Target, the inactive peptidyl-prolyl cis-trans isomerase shutdown-like isoform X1 of Drosophila miranda: MGCPPRIRPRSDGLFKIEVLHFTLIGDSDAFASMAAVDRDKFAIVYPKALDMHMHGKDWVKRFRYRNAVTAFERAVSSLNYCRLANDEDERKQIALLITLNQNLMICYNKLHNPKRVCITMKALRRLTENKPSKAL

Starting binder, a 120-residue nanobody (VHH): QVQLQESGGGLVQPGGSLRLSCAASGLTSSDYFMSWYRQAPGKERELVATTRSGIGTTQYADSVKGRFTISRDNAKNTVSLQMNSLKPEDTAVYYCNLRENDGLILSKYWGQGTQVTVSS

Co-folded model of the target and the binder:
Amino acid sequence: MGCPPRIRPRSDGLFKIEVLHFTLIGDSDAFASMAAVDRDKFAIVYPKALDMHMHGKDWVKRFRYRNAVTAFERAVSSLNYCRLANDEDERKQIALLITLNQNLMICYNKLHNPKRVCITMKALRRLTENKPSKAL
Amino acid sequence: QVQLQESGGGLVQPGGSLRLSCAASGLTSSDYFMSWYRQAPGKERELVATTRSGIGTTQYADSVKGRFTISRDNAKNTVSLQMNSLKPEDTAVYYCNLRENDGLILSKYWGQGTQVTVSS
Repeated sequence: MGCPPRIRPRSDGLFKIEVLHFTLIGDSDAFASMAAVDRDKFAIVYPKALDMHMHGKDWVKRFRYRNAVTAFERAVSSLNYCRLANDEDERKQIALLITLNQNLMICYNKLHNPKRVCITMKALRRLTENKPSKAL
Repeated sequence: QVQLQESGGGLVQPGGSLRLSCAASGLTSSDYFMSWYRQAPGKERELVATTRSGIGTTQYADSVKGRFTISRDNAKNTVSLQMNSLKPEDTAVYYCNLRENDGLILSKYWGQGTQVTVSS
């Protein structure tokens, strides 16, 4: 598990949290379904991850690499923990995860954090080794 | 390295039942999703059911709701899919899938598949 060449260190970041509106749920079955199931569904997570990705890119444009890392890491974490409904969701998940990890690697390089660059390189290797359409 | 072992496929008449099982070994995280996918001849693979370790959250494809039940044995890292009221449209190869997350690193694993045939 080697770490390759000299790279600049990195920083931590910010949470982007969306407040849920619980008063919209009118019965216990709908509430239980929302509370137990809906937050990790890809359909709910993916638009939020895209938004986090866009904010991270805005931070990169402003050379605020620590803030960018926070946004990108939140997007990665939410995508890693989401439930996929079908293969189309999986293709979208993998594609966005690849882009996010590439952006994280750039940010960690700018911040001189070689350990985190190594983590992003491993994440990218695992994503490309996961063959989204295989098995026939 | 994660390994998945599937079992329980076979031939059954319409209206019958089958129970699929998938055992996972080699896990390095306590937080993972285990899922069943299926692929019929000439069709794209589709998610059938999923569950998450720990919390036990489940999700089903609309086409199987009320007929299929996913369940977990937490001690053995095993999931089962109880398939009731089987229809010819349920004929497919069923695949077990596991997604393990270690912070920022996502790992996905697939079983070999088990054939389910619903036919008179």

The site comprises a helical surface bearing target V76, N80, Y81, E90, Q93, I119 and R126, together with loops at target residues 82–86 and 130–133. In the starting model, CDR3 lies across the helices, CDR1 and CDR2 meet target Y81 and R83, and the framework reaches target A85 and D87. Numbering is sequential along each chain and follows no antibody scheme. All structures and binding effects described here are computed rather than measured. Each variant is built on and compared with the reference, the best design so far, which is initially the starting binder.

L106V, in CDR3, ranks worse than the reference. Binder L106 makes only glancing contact with target N80, Q93, L97 and L127, among others, yet the valine variant cannot be placed reliably. A shorter, β-branched side chain may fill this space less well or alter the loop's shape.

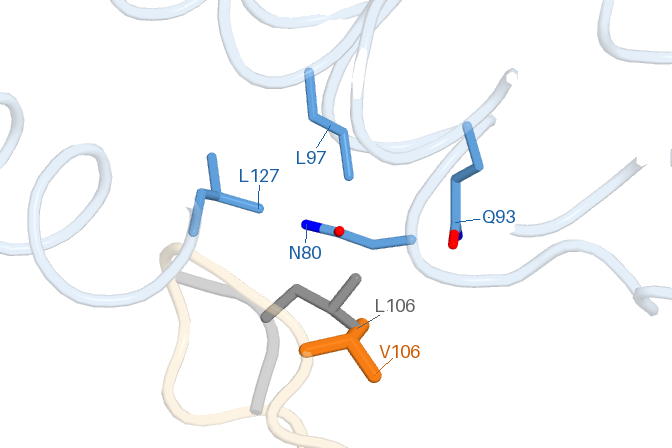
L106V near target N80, Q93, L97 and L127, with the old side chain gray, the new one orange and target residues blue. In every panel, a dashed line is a polar contact in that particular model; the discussion ignores those that don't recur across predictions.

T58L in CDR2 with L106G in CDR3 has a strongly negative predicted effect. Binder T58 has no persistent target contact, and the variant's binding mode is uncertain. Glycine removes the side chain at 106 and adds flexibility, a plausible cause given the valine result, although T58L may contribute.

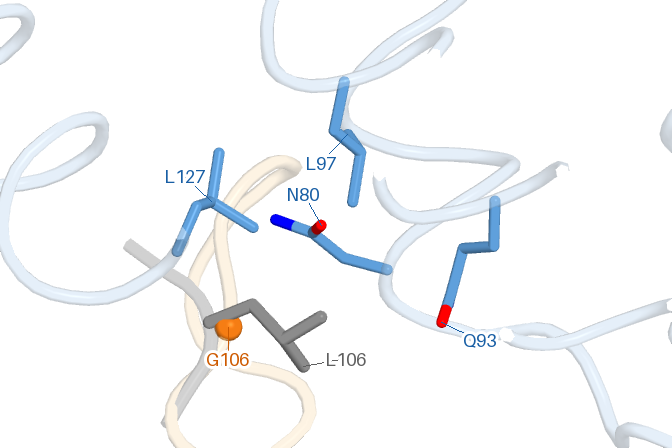
L106G, overlaid on the reference pose, with target N80, Q93, L97 and L127.

With F33K in CDR1 and L104P in CDR3, predicted affinity is far lower. In the reference, binder F33 rests against target Y81 and R83, while binder L104 contacts target E73, V76 and I119 and forms a backbone hydrogen bond with target N80. Proline restricts the backbone and lacks an amide hydrogen, so it could disrupt this arrangement. No dependable model of the complex emerges, and the two effects cannot be separated.

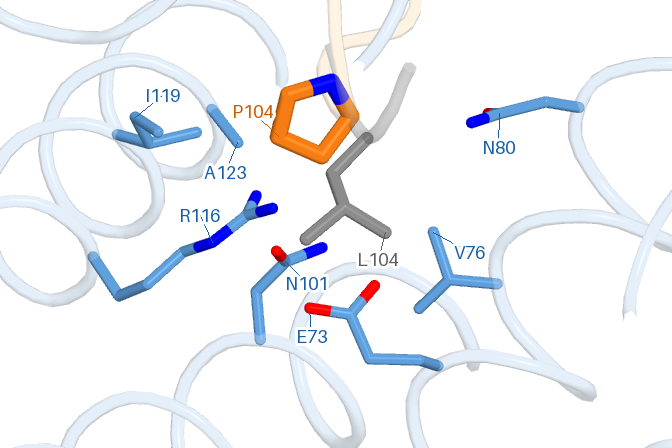
L104P among target residues including E73, V76, N80 and I119.

The variant carrying F33R and the CDR3 substitution S107D ranks far worse. It replaces both the aromatic ring beside target Y81 and the serine that hydrogen-bonds to target R126. Aspartate might seem a natural partner for that arginine, but the variant's placement is too uncertain to show a salt bridge or to identify the costly change.

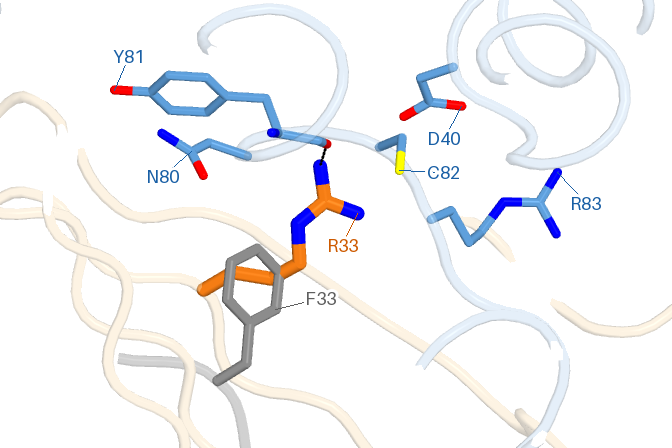
F33R with target D40, N80, Y81, C82 and R83.

Combining L104Y with L106V is expected to give a weaker binder. Tyrosine may be too bulky for the space by target V76 and I119, though no reliable geometry is available. Because L106V alone also ranks worse, the result says little about tyrosine itself.

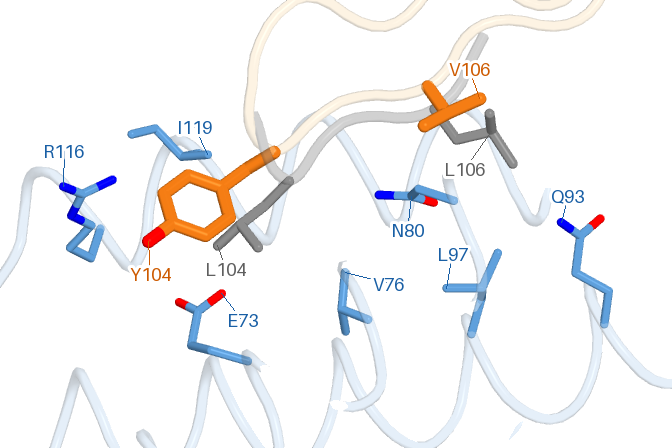
L104Y and L106V near target V76, N80, Q93, L97 and I119.

For the adjacent CDR3 substitutions L104V and I105Y, the predicted effect is negative. Binder I105 normally lies against target I119, K122, A123 and R126, extending the nonpolar contact made by binder L104. Shortening one side chain while enlarging the other may spoil their fit, but the modelled complex is too uncertain to confirm this.

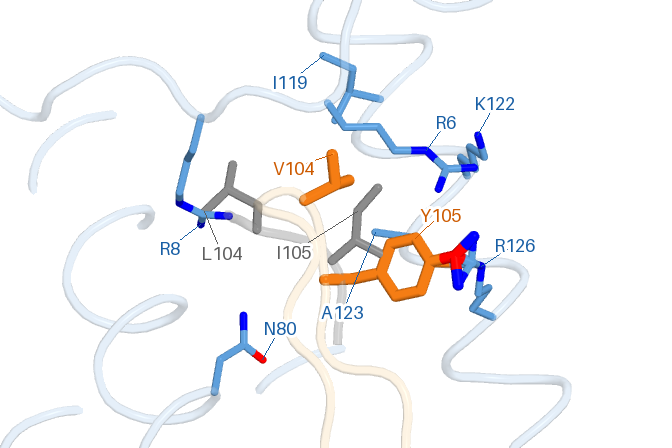
L104V and I105Y near target N80, I119, K122, A123 and R126.

N101M, in CDR3, ranks far better and becomes the reference. Methionine contacts target N80 and Y81, as asparagine does, and its flexible, nonpolar side chain probably suits the tyrosine ring better than an amide. Elsewhere, hydrogen bonds appear between binder D31 and target Y81 and between the binder L106 backbone and target N130, while binder L104 loses contact with target E73.

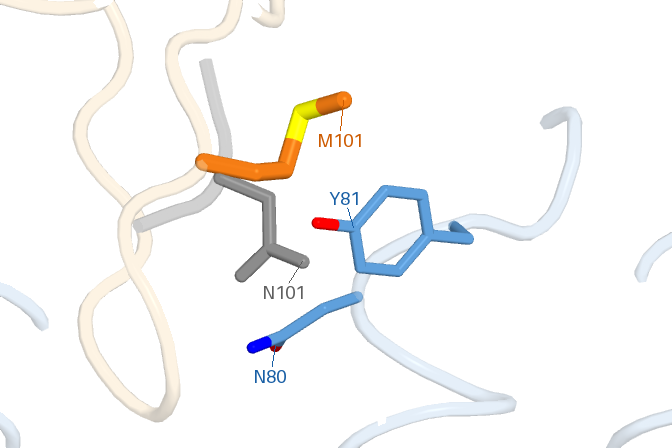
N101M beside target N80 and Y81.

F33R together with Q59D in CDR2 gives higher predicted affinity, and both are carried forward. Binder F33 only grazes target Y81 in the reference, whereas R33 forms a salt bridge with target D40 and a hydrogen bond to the Y81 backbone. Binder D59 replaces glutamine's hydrogen bond to target R83 with a salt bridge and contacts target V37. Either charge pair could account for the gain. That arginine is accommodated here casts suspicion on S107D in the earlier pairing.

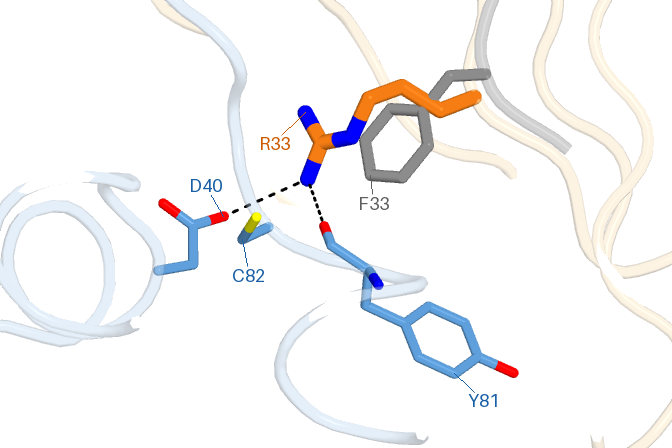
F33R with target D40, Y81 and C82.

D59Q with K108R in CDR3 has a positive predicted effect, making this variant the reference. Position 59 reverts to glutamine and again hydrogen-bonds to target R83. Binder R108 keeps lysine's salt bridge with target E90, gives up a hydrogen bond to target Q93, and reaches target I94 and the L127 backbone. Binder R99 also gains a salt bridge with E90. The broader guanidinium group at 108 may bridge this region better, although that substitution is not tested alone.

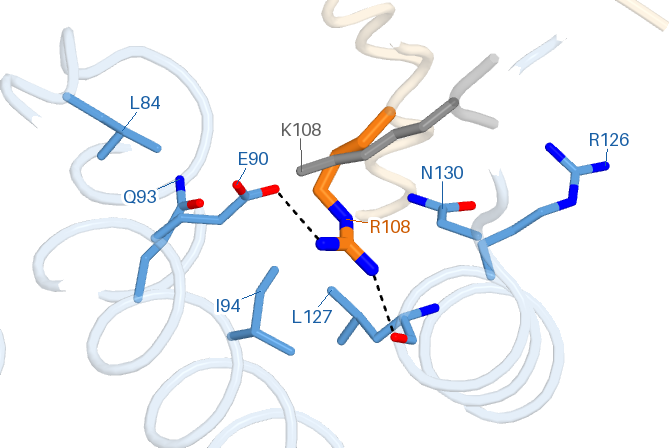
K108R among target E90, Q93, I94, L127 and N130.

The pair T50Q, in CDR2, and L106Y ranks worse. Position 50 remains at the fringe of target R83. Binder Y106 engages target N80, Q93, I94 and L97 more closely than leucine does and hydrogen-bonds to Q93. However, the salt bridge from binder R99 to target E90 and the contact of binder R52 with target Y81 disappear, suggesting that local gains come at the expense of other interactions.

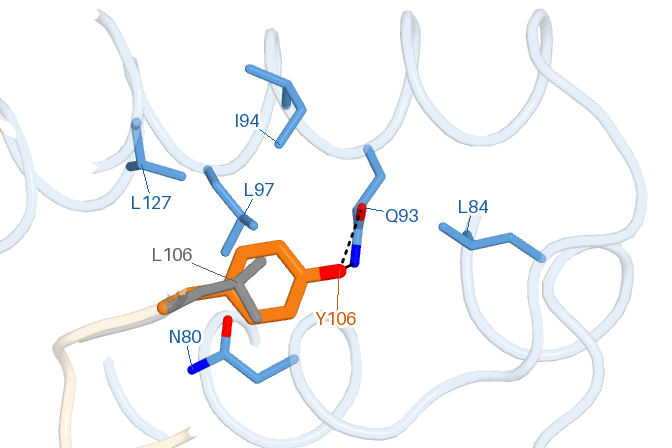
L106Y with target N80, Q93, I94 and L97.

R52M in CDR2 plus L104G is expected to produce a much weaker binder. Binder M52 loses arginine's contact with target Y81 and only brushes target D40. Glycine gives up the packing against target E73, V76, I119 and the target's own L104, as well as the backbone hydrogen bond to target N80. Vacating this largely hydrophobic patch is a likely cost, though both positions lose contacts.

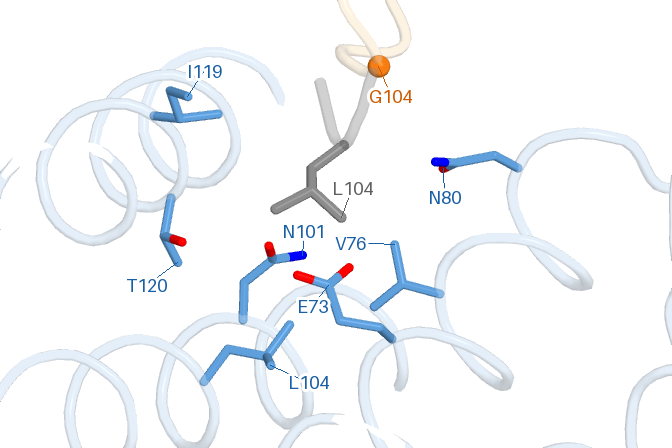
Binder L104G with target E73, V76, N80, L104 and I119.

S107T leaves predicted affinity about the same and is not retained. Threonine rests against target R126 in place of serine's hydrogen bond, and binder R99 loses its hydrogen bond to target Q93. The added packing may offset these losses.

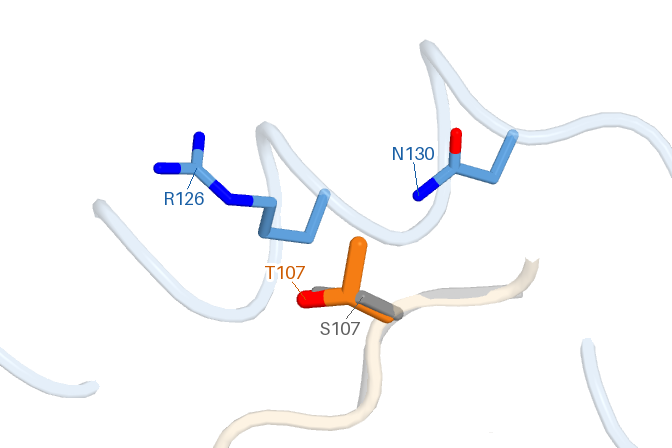
S107T beside target R126 and N130.

With S107G and Y109A, both in CDR3, the design ranks far worse. Glycine loses the hydrogen bond to target R126, and alanine loses tyrosine's light contact with target K131 and S133. The binder shifts, separating its D31 from target Y81 and breaking its R99 salt bridge with target E90. One or both original residues may help hold CDR3 in position.

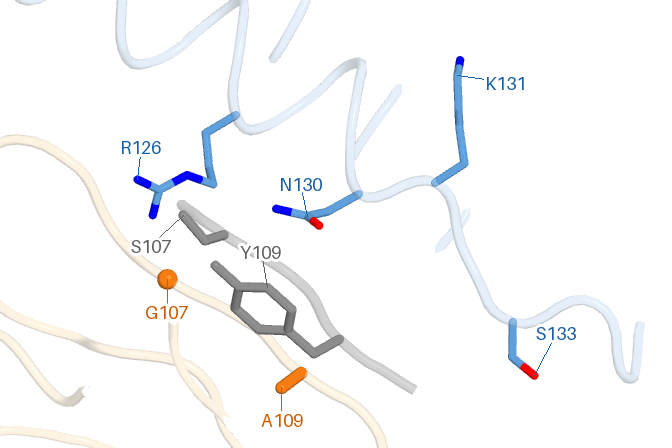
S107G and Y109A with target R126, N130, K131 and S133.

The predicted effect of R108H is negative. Histidine still contacts target E90 and I94 and hydrogen-bonds to target Q93, but lacks the salt bridge and the bond to the target L127 backbone. Binder R99 also loses its salt bridge with E90. A shorter, mostly neutral side chain appears less suited to this acidic spot.

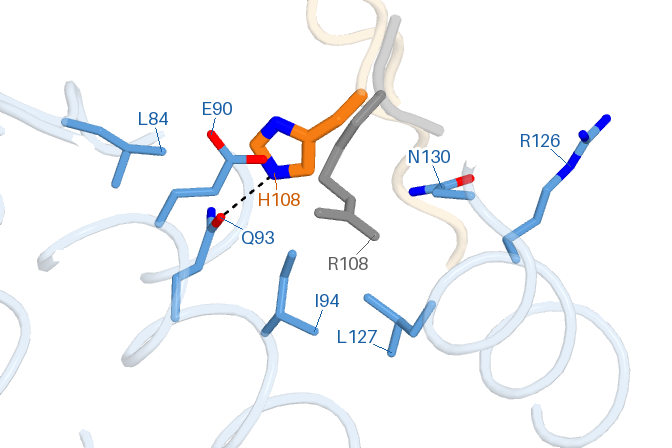
R108H among target E90, Q93, I94, L127 and N130.

I105L ranks about level with the reference, which is kept. Leucine meets the same target residues as isoleucine, K122, A123 and R126. This surface, formed by an alanine and two long side chains with aliphatic stems, seems to accept either branching pattern.

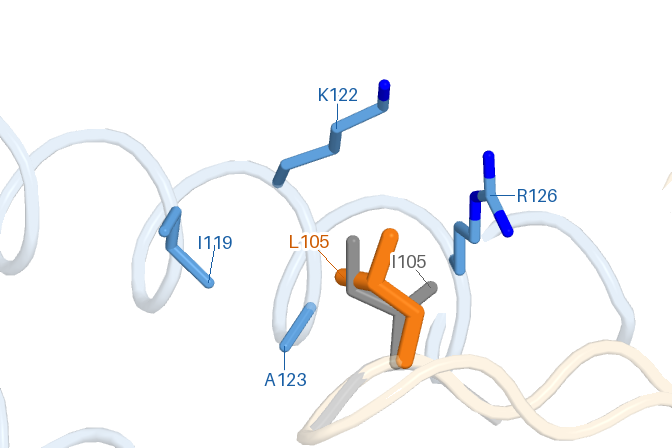
I105L with target I119, K122, A123 and R126.

Introducing Q59F and M101W has an essentially neutral predicted effect, and neither is adopted. Binder F59 lies against target R83 without glutamine's hydrogen bond, while W101 preserves contact with target N80 and Y81. Binder D31 loses its hold on Y81, but binder R52 gains a salt bridge with target D40. Both aromatic residues may be tolerated, or their effects may cancel.

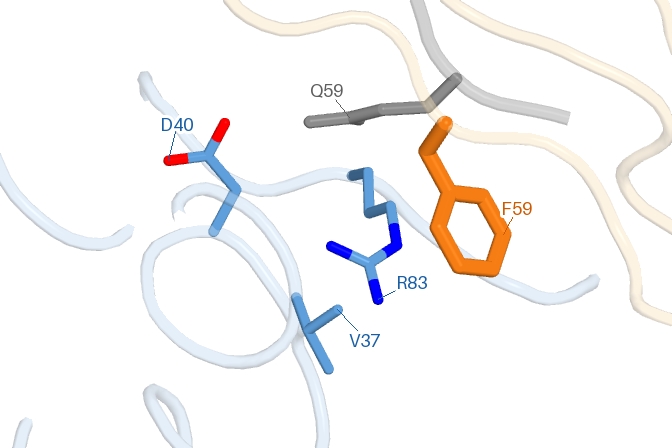
Q59F with target V37, D40 and R83.

Predicted affinity is much lower with S30G in CDR1 and R99G in CDR3. Position 30 makes no lasting target contact as either residue. Glycine at 99 removes the salt bridge with target E90 and the hydrogen bond to target Q93, and binder R108 slips away from target I94. R99G is thus the likelier cause, although either glycine could loosen its loop.

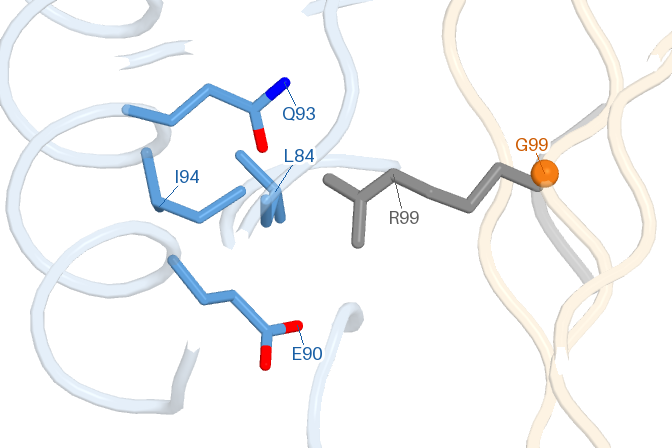
R99G with target L84, E90, Q93 and I94.

G103D and S107D, both in CDR3, together rank far worse. In the reference, binder G103 lies lightly against target N80 and S107 hydrogen-bonds to target R126; the variant has no well-defined placement. Aspartate could crowd position 103 or disturb the loop at 107. Both variants containing S107D fare very poorly, but neither isolates it.

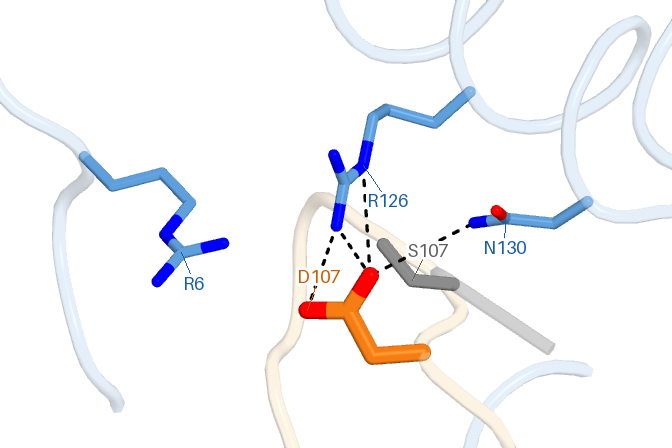
S107D with target R6, R126 and N130.

The best design overall carries F33R, N101M and K108R, ranks far better than the start, and has a confidently predicted interface: QVQLQESGGGLVQPGGSLRLSCAASGLTSSDYRMSWYRQAPGKERELVATTRSGIGTTQYADSVKGRFTISRDNAKNTVSLQMNSLKPEDTAVYYCNLREMDGLILSRYWGQGTQVTVSS

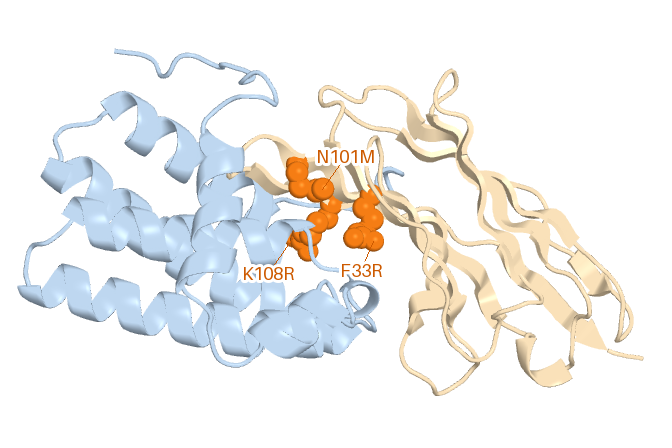
The final complex, with the target pale blue, the binder pale orange and the side chains of F33R, N101M and K108R as orange spheres.

Against this target, the predictions favor a CDR3 that combines nonpolar packing with positive charge. The clearest gain comes from methionine at binder position 101, against target N80 and Y81. Leucine at 104 and isoleucine or leucine at 105 cover the surface around target V76, I119 and A123. Arginines at 99 and 108 pair with target E90, and a small hydroxyl residue at 107 suits target R126. Leucine is preferred at 106 despite its sparse contacts. Outside CDR3, the favored design has arginine at 33 facing target D40, D31 and R52 against target Y81, and framework residues 44, 45 and 47 along target A85–E88, while position 59 appears permissive. The predictions disfavor valine at 106 and histidine at 108. On the less direct evidence of paired substitutions, they also argue against glycine at 99, 104, 106 or 107, proline at 104, tyrosine at 105 or 106, and aspartate at 103 or 107.